# Side-chain replacements in a nanobody against a TusA-related sulfurtransferase

The target was a TusA-related sulfurtransferase, or one domain of it: MADRVLDYSGLKCPYPILKLSAQYPQFKQGEIIEVIGDCPTFEKDIKAWCQKLGKPILNIEKQGNKLKVTIRI

The starting binder was a 124-residue nanobody: QVQLVESGGGLVQAGGSLRLSCAASGRIGSNWSMGWFRRAPGKEREFVATISGSGRLTFYTDSVKGRFTISRDHAKNTVSLQMNSLRPEDTAVYYCAAIDLNLEYDPKDIEVYWGQGTRVTVSA

Predicted starting complex, target first:
């Protein structure tokens, strides 16, 4: 069960990743977060973000036209 | 009440460099992102680069990676875009943006404040 669910669906790219980046300092190490988005570069952006910060992606799931990415902080 | 003033645009030959600057005035929250977008003739405005409120995280569109560098000076409340190895396809009006991410509200609540734009023309 995720500690946080961040639903950025409806936001244009790159706004989801900007919002995630601004909230990140509030997260605690080891938290499980779910991030939801549906803009064209969302998957690429979230993967790059996780790689830059060394955060493993635990799961990627399609939910209709949206993508849900589960990340361990 | 947020005002953004761009400078540094102009005409440059391909392979050249320009540095854009954007001075922000008014109430800019410490957690706001700032960035640059551009609009080429006949195209929609597209994302170029952003820098987080802390200055620690930067993001670039693929076509400018390795050539453009965004930076932020919190003391002067400015954001700059160093554009190197310019190409004719970089020709556009470049807009400074201040992005209120509204972290205490709905995850989807964002406000973007735009400058008037500065023209960059890259000749072959």

The site lay mostly on helices. Target Y15, I17, L18, A22, W49 and L53 offered nonpolar surface among polar residues such as K19, Q23, D45 and K52, with D7 on a nearby strand. The nanobody engaged it mainly through two binding loops, CDR2 and CDR3. Numbering is sequential along each chain and follows no antibody scheme.

Every structure and every effect on binding described here came from computation rather than experiment. Each variant was built from, and compared with, the working design, the best one so far.

## T to L at position 50, F to L at 59, L to Q at 103, V to F at 112

In CDR2, T50 touched target L18, and F59 lay against target I17, L18, S21 and W49. In CDR3, L103 met target K19, A22 and Q23, and V112 met target Y15.

Together, the replacements were predicted to be very harmful. The variant could not be placed reliably on the target, so no contacts were available to explain the loss.

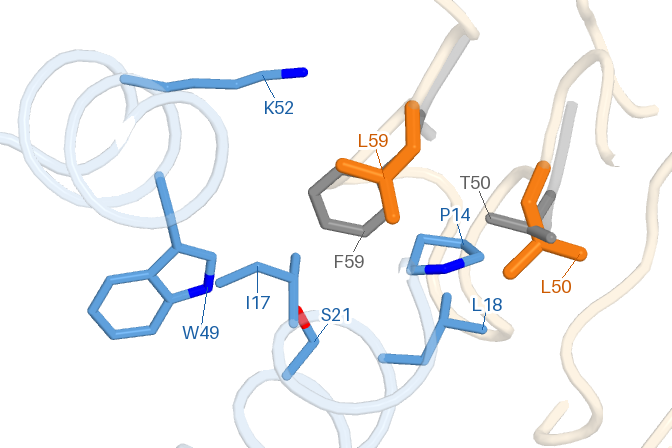
F to L at 59 and T to L at 50 (old side chains gray, new orange), with target I17, L18, S21 and W49 in blue. These views use one predicted model apiece and draw its polar contacts as dashes; the text follows the consensus of the predictions, so the two can differ.

## F to V at position 59, L to R at 103, P to G at 107, K to V at 108

Besides F59 and L103, this variant altered CDR3 residues P107, which touched target Y8 and made a backbone hydrogen bond with target K19, and K108, which formed a salt bridge with target D7.

The set was computed to be strongly unfavorable, and no dependable complex emerged. Lost aromatic surface, a lost charge pair and a looser loop were all possible causes.

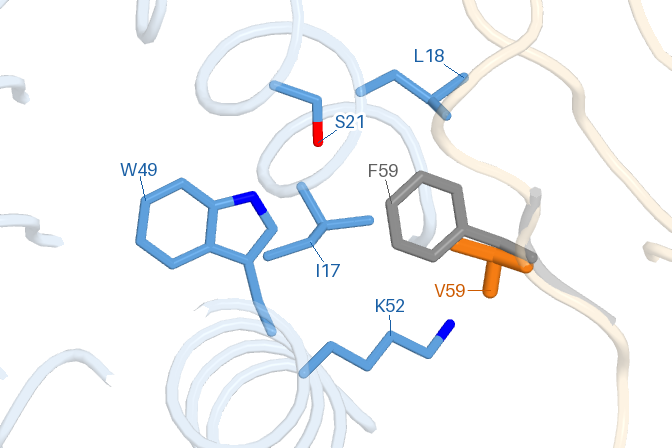
F to V at 59, superimposed on the earlier pose, with target I17, L18, S21 and W49.

## L to M at position 101, L to Y at 103

These CDR3 leucines lay along one target helix, L101 against L18 and K19, and L103 against K19, A22 and Q23.

Replacing both was predicted to be highly harmful, and the binder's placement became uncertain. The helix may have accommodated leucine better than a longer or bulkier side chain, although neither replacement was tested alone.

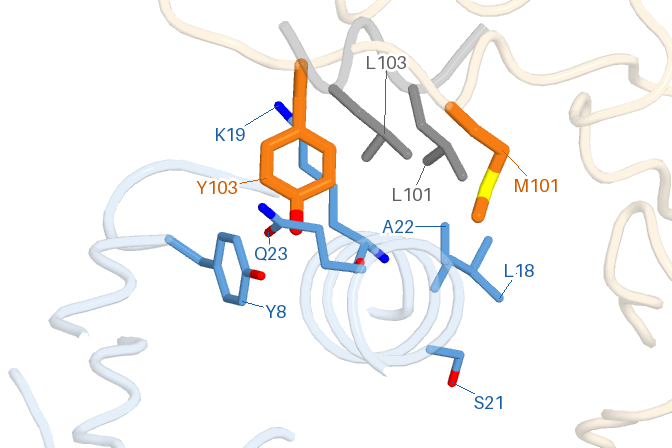
L to M at 101 and L to Y at 103, overlaid on the earlier pose, with target L18, K19, A22 and Q23.

## N to R at position 31, L to F at 57

N31 in CDR1 had no consistent partner, while L57 in CDR2 touched target S21.

The pair was computed to be favorable and entered the working design. F57 kept target S21 and reached L53, whereas R31 only grazed target Q26. Binder T58 lost its backbone hydrogen bond with target K52. The ring's wider nonpolar contact offered a plausible explanation, but arginine could also have contributed.

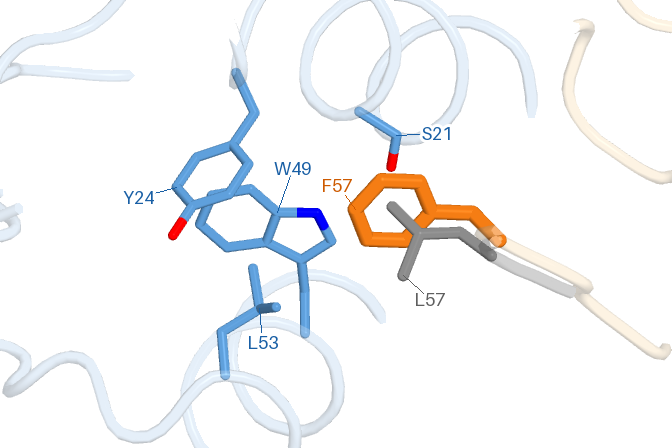
L to F at 57, with target S21, Y24, W49 and L53.

## F to R at position 57, N to D at 102, P to G at 107, I to T at 110

F57 rested on target S21 and L53. In CDR3, N102 brushed target K19, P107 met target Y8 and K19, and I110 covered target L11, Y15 and K19.

This combination was predicted to be very harmful and gave no trustworthy binding geometry. Making two hydrophobic contact residues polar probably played a part.

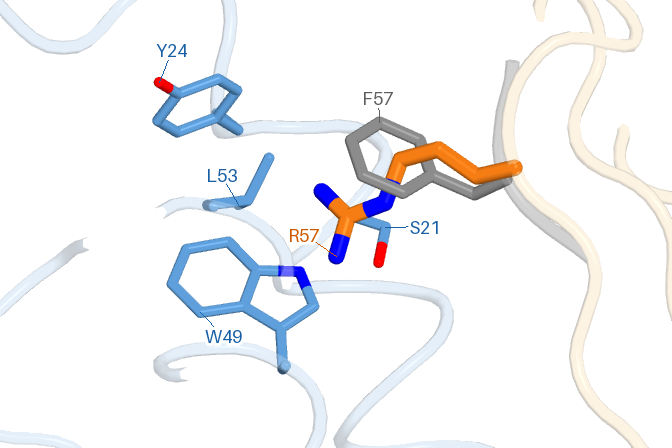
F to R at 57, placed on the earlier pose, with target S21, Y24, W49 and L53.

## S to A at position 33, L to T at 103

S33 in CDR1 made no lasting contact, and L103 touched target A22 and Q23.

The replacements were predicted to be harmless but brought no gain, so neither was kept. A33 stayed unengaged, and T103 retained only target Q23, suggesting that some of leucine's surface was dispensable.

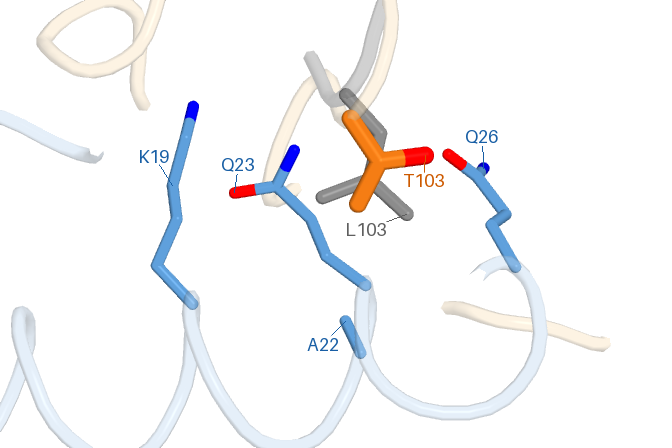
L to T at 103, with target K19, A22, Q23 and Q26.

## T to W at position 50, F to L at 57, F to Y at 59, K to M at 108

The three CDR2 residues together covered target I17, L18, S21, W49 and L53, while K108 paired with target D7.

The variant was computed to be unfavorable. W50 added target S21, and Y59 hydrogen-bonded to target D45 but left S21 and W49. L57 shifted to target P25. M108 touched target G10 and L11 but, being uncharged, could form no salt bridge, and binder D109 lost its backbone bond with target K19. The new contacts apparently did not repay those surrendered.

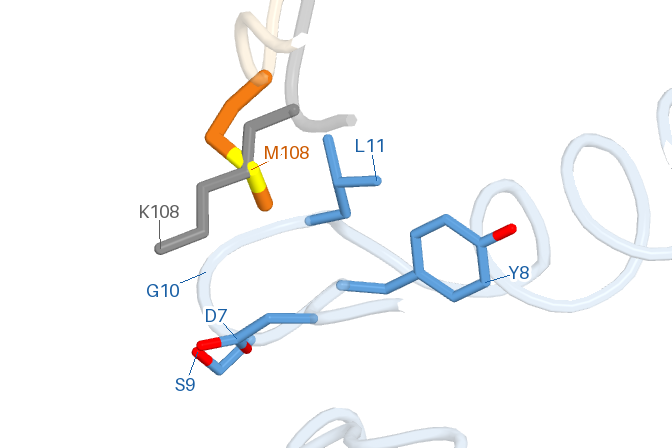
K to M at 108, with target D7, S9, G10 and L11.

## P to S at position 107

P107 in CDR3 leaned on target Y8 and made a backbone hydrogen bond with target K19.

This single replacement was predicted to be helpful and was carried forward. S107 kept the bond but lost target Y8, and binder D109 lost its backbone bond with target K19. The contacts therefore did not explain the gain. Removing proline's ring, which restricts the backbone, may have let the loop settle with less strain.

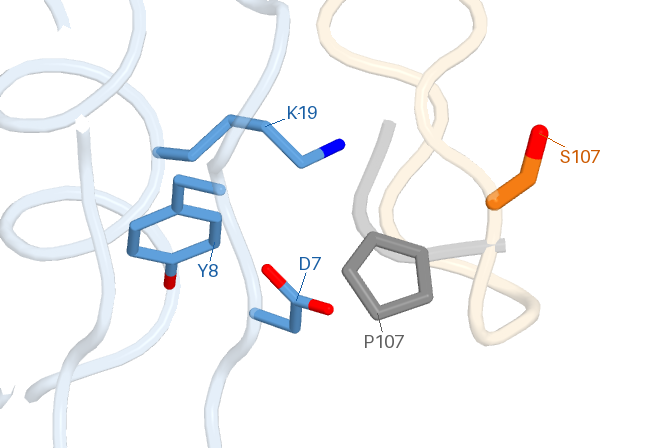
P to S at 107, with target D7, Y8 and K19.

## R to S at position 31, N to G at 102

Both residues were peripheral, R31 skimming target Q26 and N102 skimming target K19.

The change was computed to be neutral, and the working design stood. S31 lightly touched target A22, while G102 made a backbone hydrogen bond with target K19. Glycine's flexibility may have offset the value of that bond.

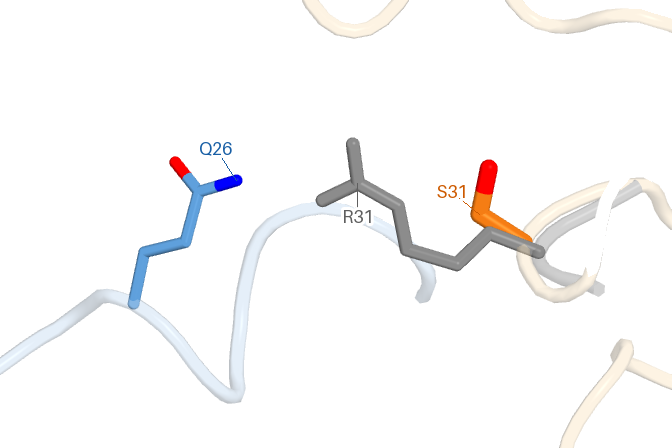
R to S at 31, with target Q26.

## M to L at position 34, V to T at 112

M34 in CDR1 had no regular target contact, whereas V112 sat against target Y15.

The pair was predicted to be harmful. L34 remained out of contact, and T112 hydrogen-bonded to target Y15 in place of packing against it. Threonine resembles valine in shape, but its hydroxyl must shed water when buried, so the exchange may have been costly. An effect of L34 within the nanobody could not be excluded.

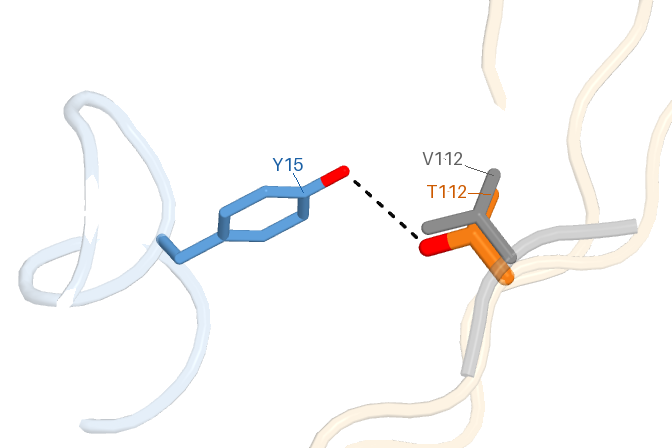
V to T at 112, with target Y15.

## R to L at position 56, E to D at 104, Y to L at 105, V to F at 112

R56 in CDR2 only brushed target Y24 and L53. In CDR3, E104 and Y105 lacked stable partners, and V112 touched target Y15.

Computed to be favorable, all four replacements joined the working design. L56 lay against target K52, D104 made a backbone hydrogen bond with target Q23, L105 reached target Q23 and F27, and F112 stayed on target Y15.

Elsewhere, binder R31 gained target A22, S33 gained target L18, and F57 exchanged target S21 for K52. Framework F47 and D62 lost their contacts with target P14 and K44, respectively. Broader coverage by the loops probably outweighed those losses, though no single replacement could be credited.

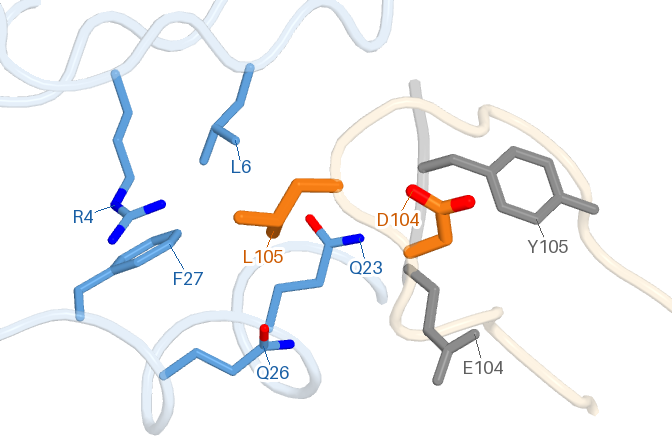
Y to L at 105 and E to D at 104, with the old binder overlaid on the new pose beside target Q23, Q26 and F27.

## L to T at position 103

L103 now touched target A22 and Q23 and made a backbone hydrogen bond with target Q26.

Threonine was predicted to be harmless but no better, and leucine stayed. T103 preserved the contact with target A22 and the backbone bond, which seemed to be enough here.

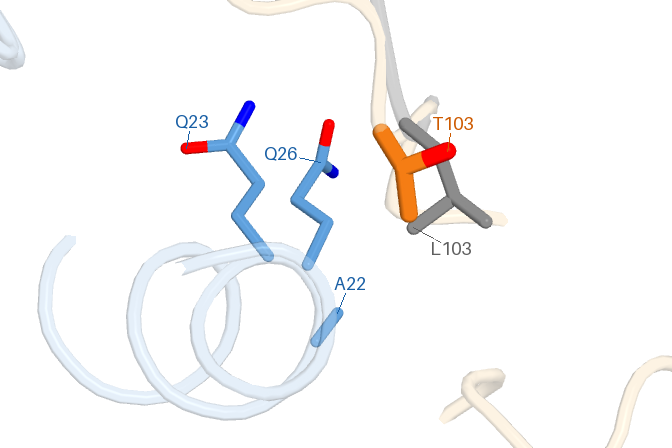
L to T at 103, with target A22, Q23 and Q26.

## S to L at position 52

S52 in CDR2 made only glancing contact with target L18.

Leucine was computed to be strongly unfavorable. It reached target S21 and A22, and the framework contacts returned, but F59 lost target P14 and D45, and R31 lost target A22. The larger side chain may have wedged its neighbors out of position.

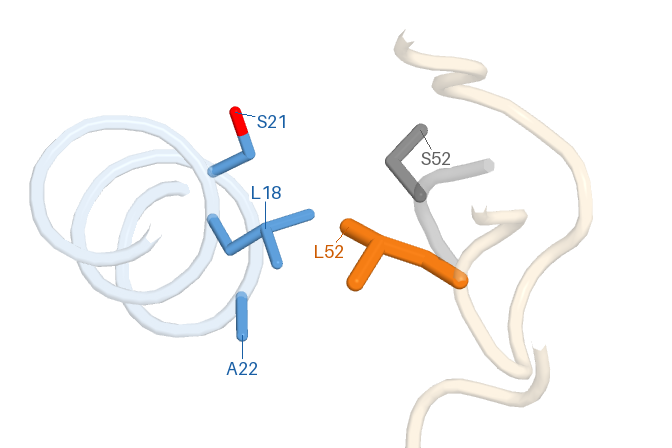
S to L at 52, with target L18, S21 and A22.

## S to G at position 52

The same serine, at the edge of target L18, next lost its side chain.

This too was predicted to be very harmful. G52 still grazed target L18, but binder R31 and S33 lost target A22 and L18, despite new contacts at F47 and L56. With both larger and smaller residues disfavored, serine seemed to support the loop's shape.

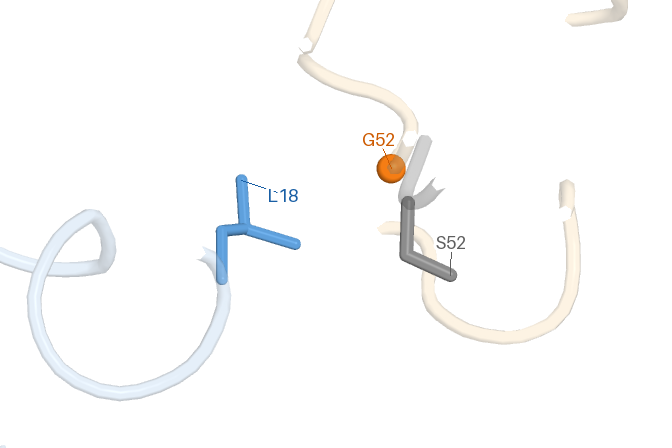
S to G at 52, with target L18.

## D to L at position 104, S to Q at 107

These CDR3 residues made backbone hydrogen bonds, D104 with target Q23 and S107 with target K19.

The result was computed to be unfavorable. Q107 kept its bond, but L104 disengaged and R31 lost target A22. Aspartate may have favored a turn that leucine did not, although glutamine could have shared responsibility.

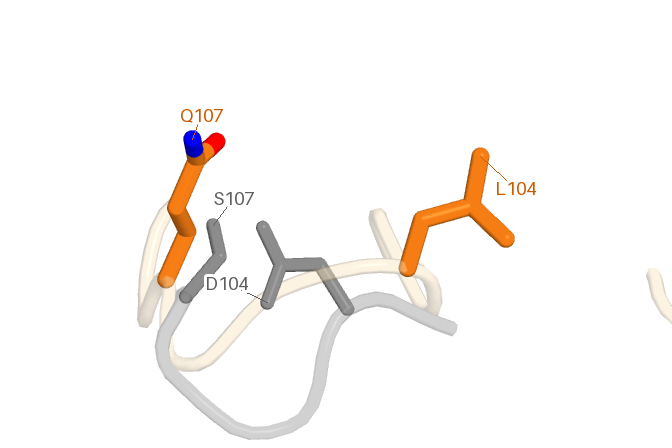
S to Q at 107 and D to L at 104, with no target residue near enough to draw.

## F to W at position 57, L to W at 101

F57 lay against target W49, K52 and L53, and L101 against target L18, K19 and A22.

The two tryptophans were predicted to be highly harmful. W101 kept leucine's partners, while W57 left target W49 and K52 for Y24, retaining L53. Binder R31, S33 and F59 each lost a partner despite gains elsewhere, suggesting that the added bulk disturbed a close fit.

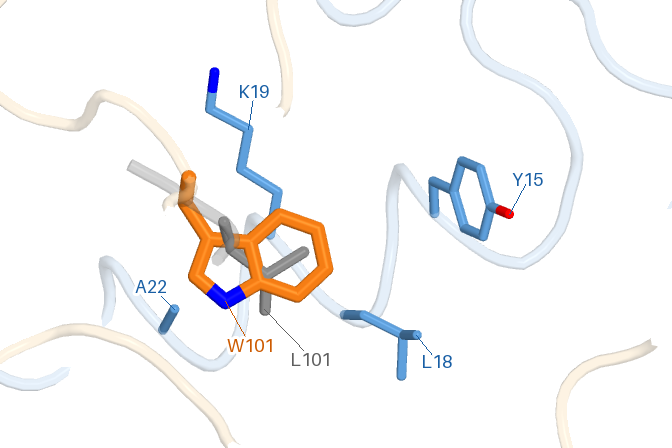
L to W at 101, with target Y15, L18, K19 and A22.

## F to L at position 59

F59 in CDR2 spanned target P14, I17, L18 and D45.

On its own, this replacement was computed to be strongly unfavorable. L59 held target P14 and D45 but lost I17 and L18, and binder F57 slipped off target L53. Leucine apparently could not cover the hydrophobic patch as phenylalanine had. Earlier variants carrying leucine, valine or tyrosine here were consistent with that preference, though each included other replacements.

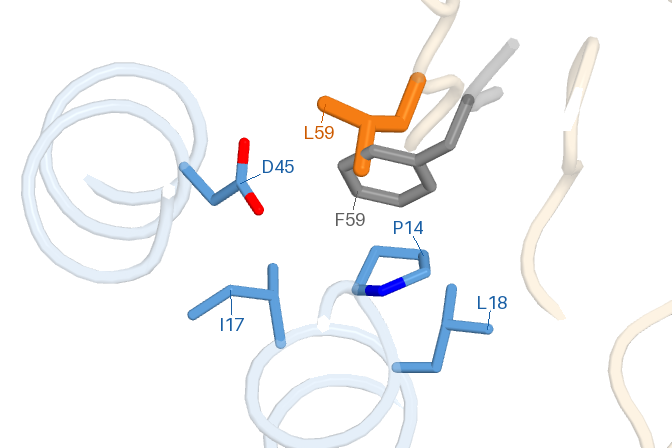
F to L at 59, with target P14, I17, L18 and D45.

## The final design and what the target favored

The best design overall was the last working design: QVQLVESGGGLVQAGGSLRLSCAASGRIGSRWSMGWFRRAPGKEREFVATISGSGLFTFYTDSVKGRFTISRDHAKNTVSLQMNSLRPEDTAVYYCAAIDLNLDLDSKDIEFYWGQGTRVTVSA

It carried R31, L56, F57, D104, L105, S107 and F112. Together these replacements were predicted to be very helpful relative to the start, and the interface was modelled with confidence.

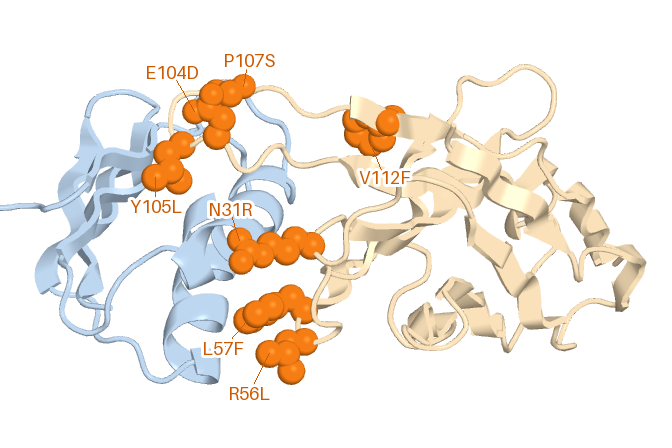
The final complex, with the target pale blue, the binder pale orange and the side chains that differ from the start as orange spheres.

In CDR2, the predictions favored phenylalanine at 59 over target I17 and L18, and serine at 52, both supported by single replacements. Nonpolar F57 and L56 extended this surface across target W49, K52 and L53, although their evidence came from combined changes.

In CDR3, they favored hydrophobic I99, I110 and F112 around target Y15, L101 along target L18 to A22, and L105 beside target F27. Polar contacts framed this packing, with K108 paired to target D7 and backbone hydrogen bonds linking the loop to target K19, Q23 and Q26. Serine was preferred to proline at 107, and position 103 accepted leucine or threonine.

The predictions argued against shrinking F59 or changing the size of S52. Less directly, they disfavored tryptophan at 57 and 101, polar replacements beside target Y15, and loss of the charges at 104 and 108. Overall, they favored extending the interface at its edges while preserving the fit at its center.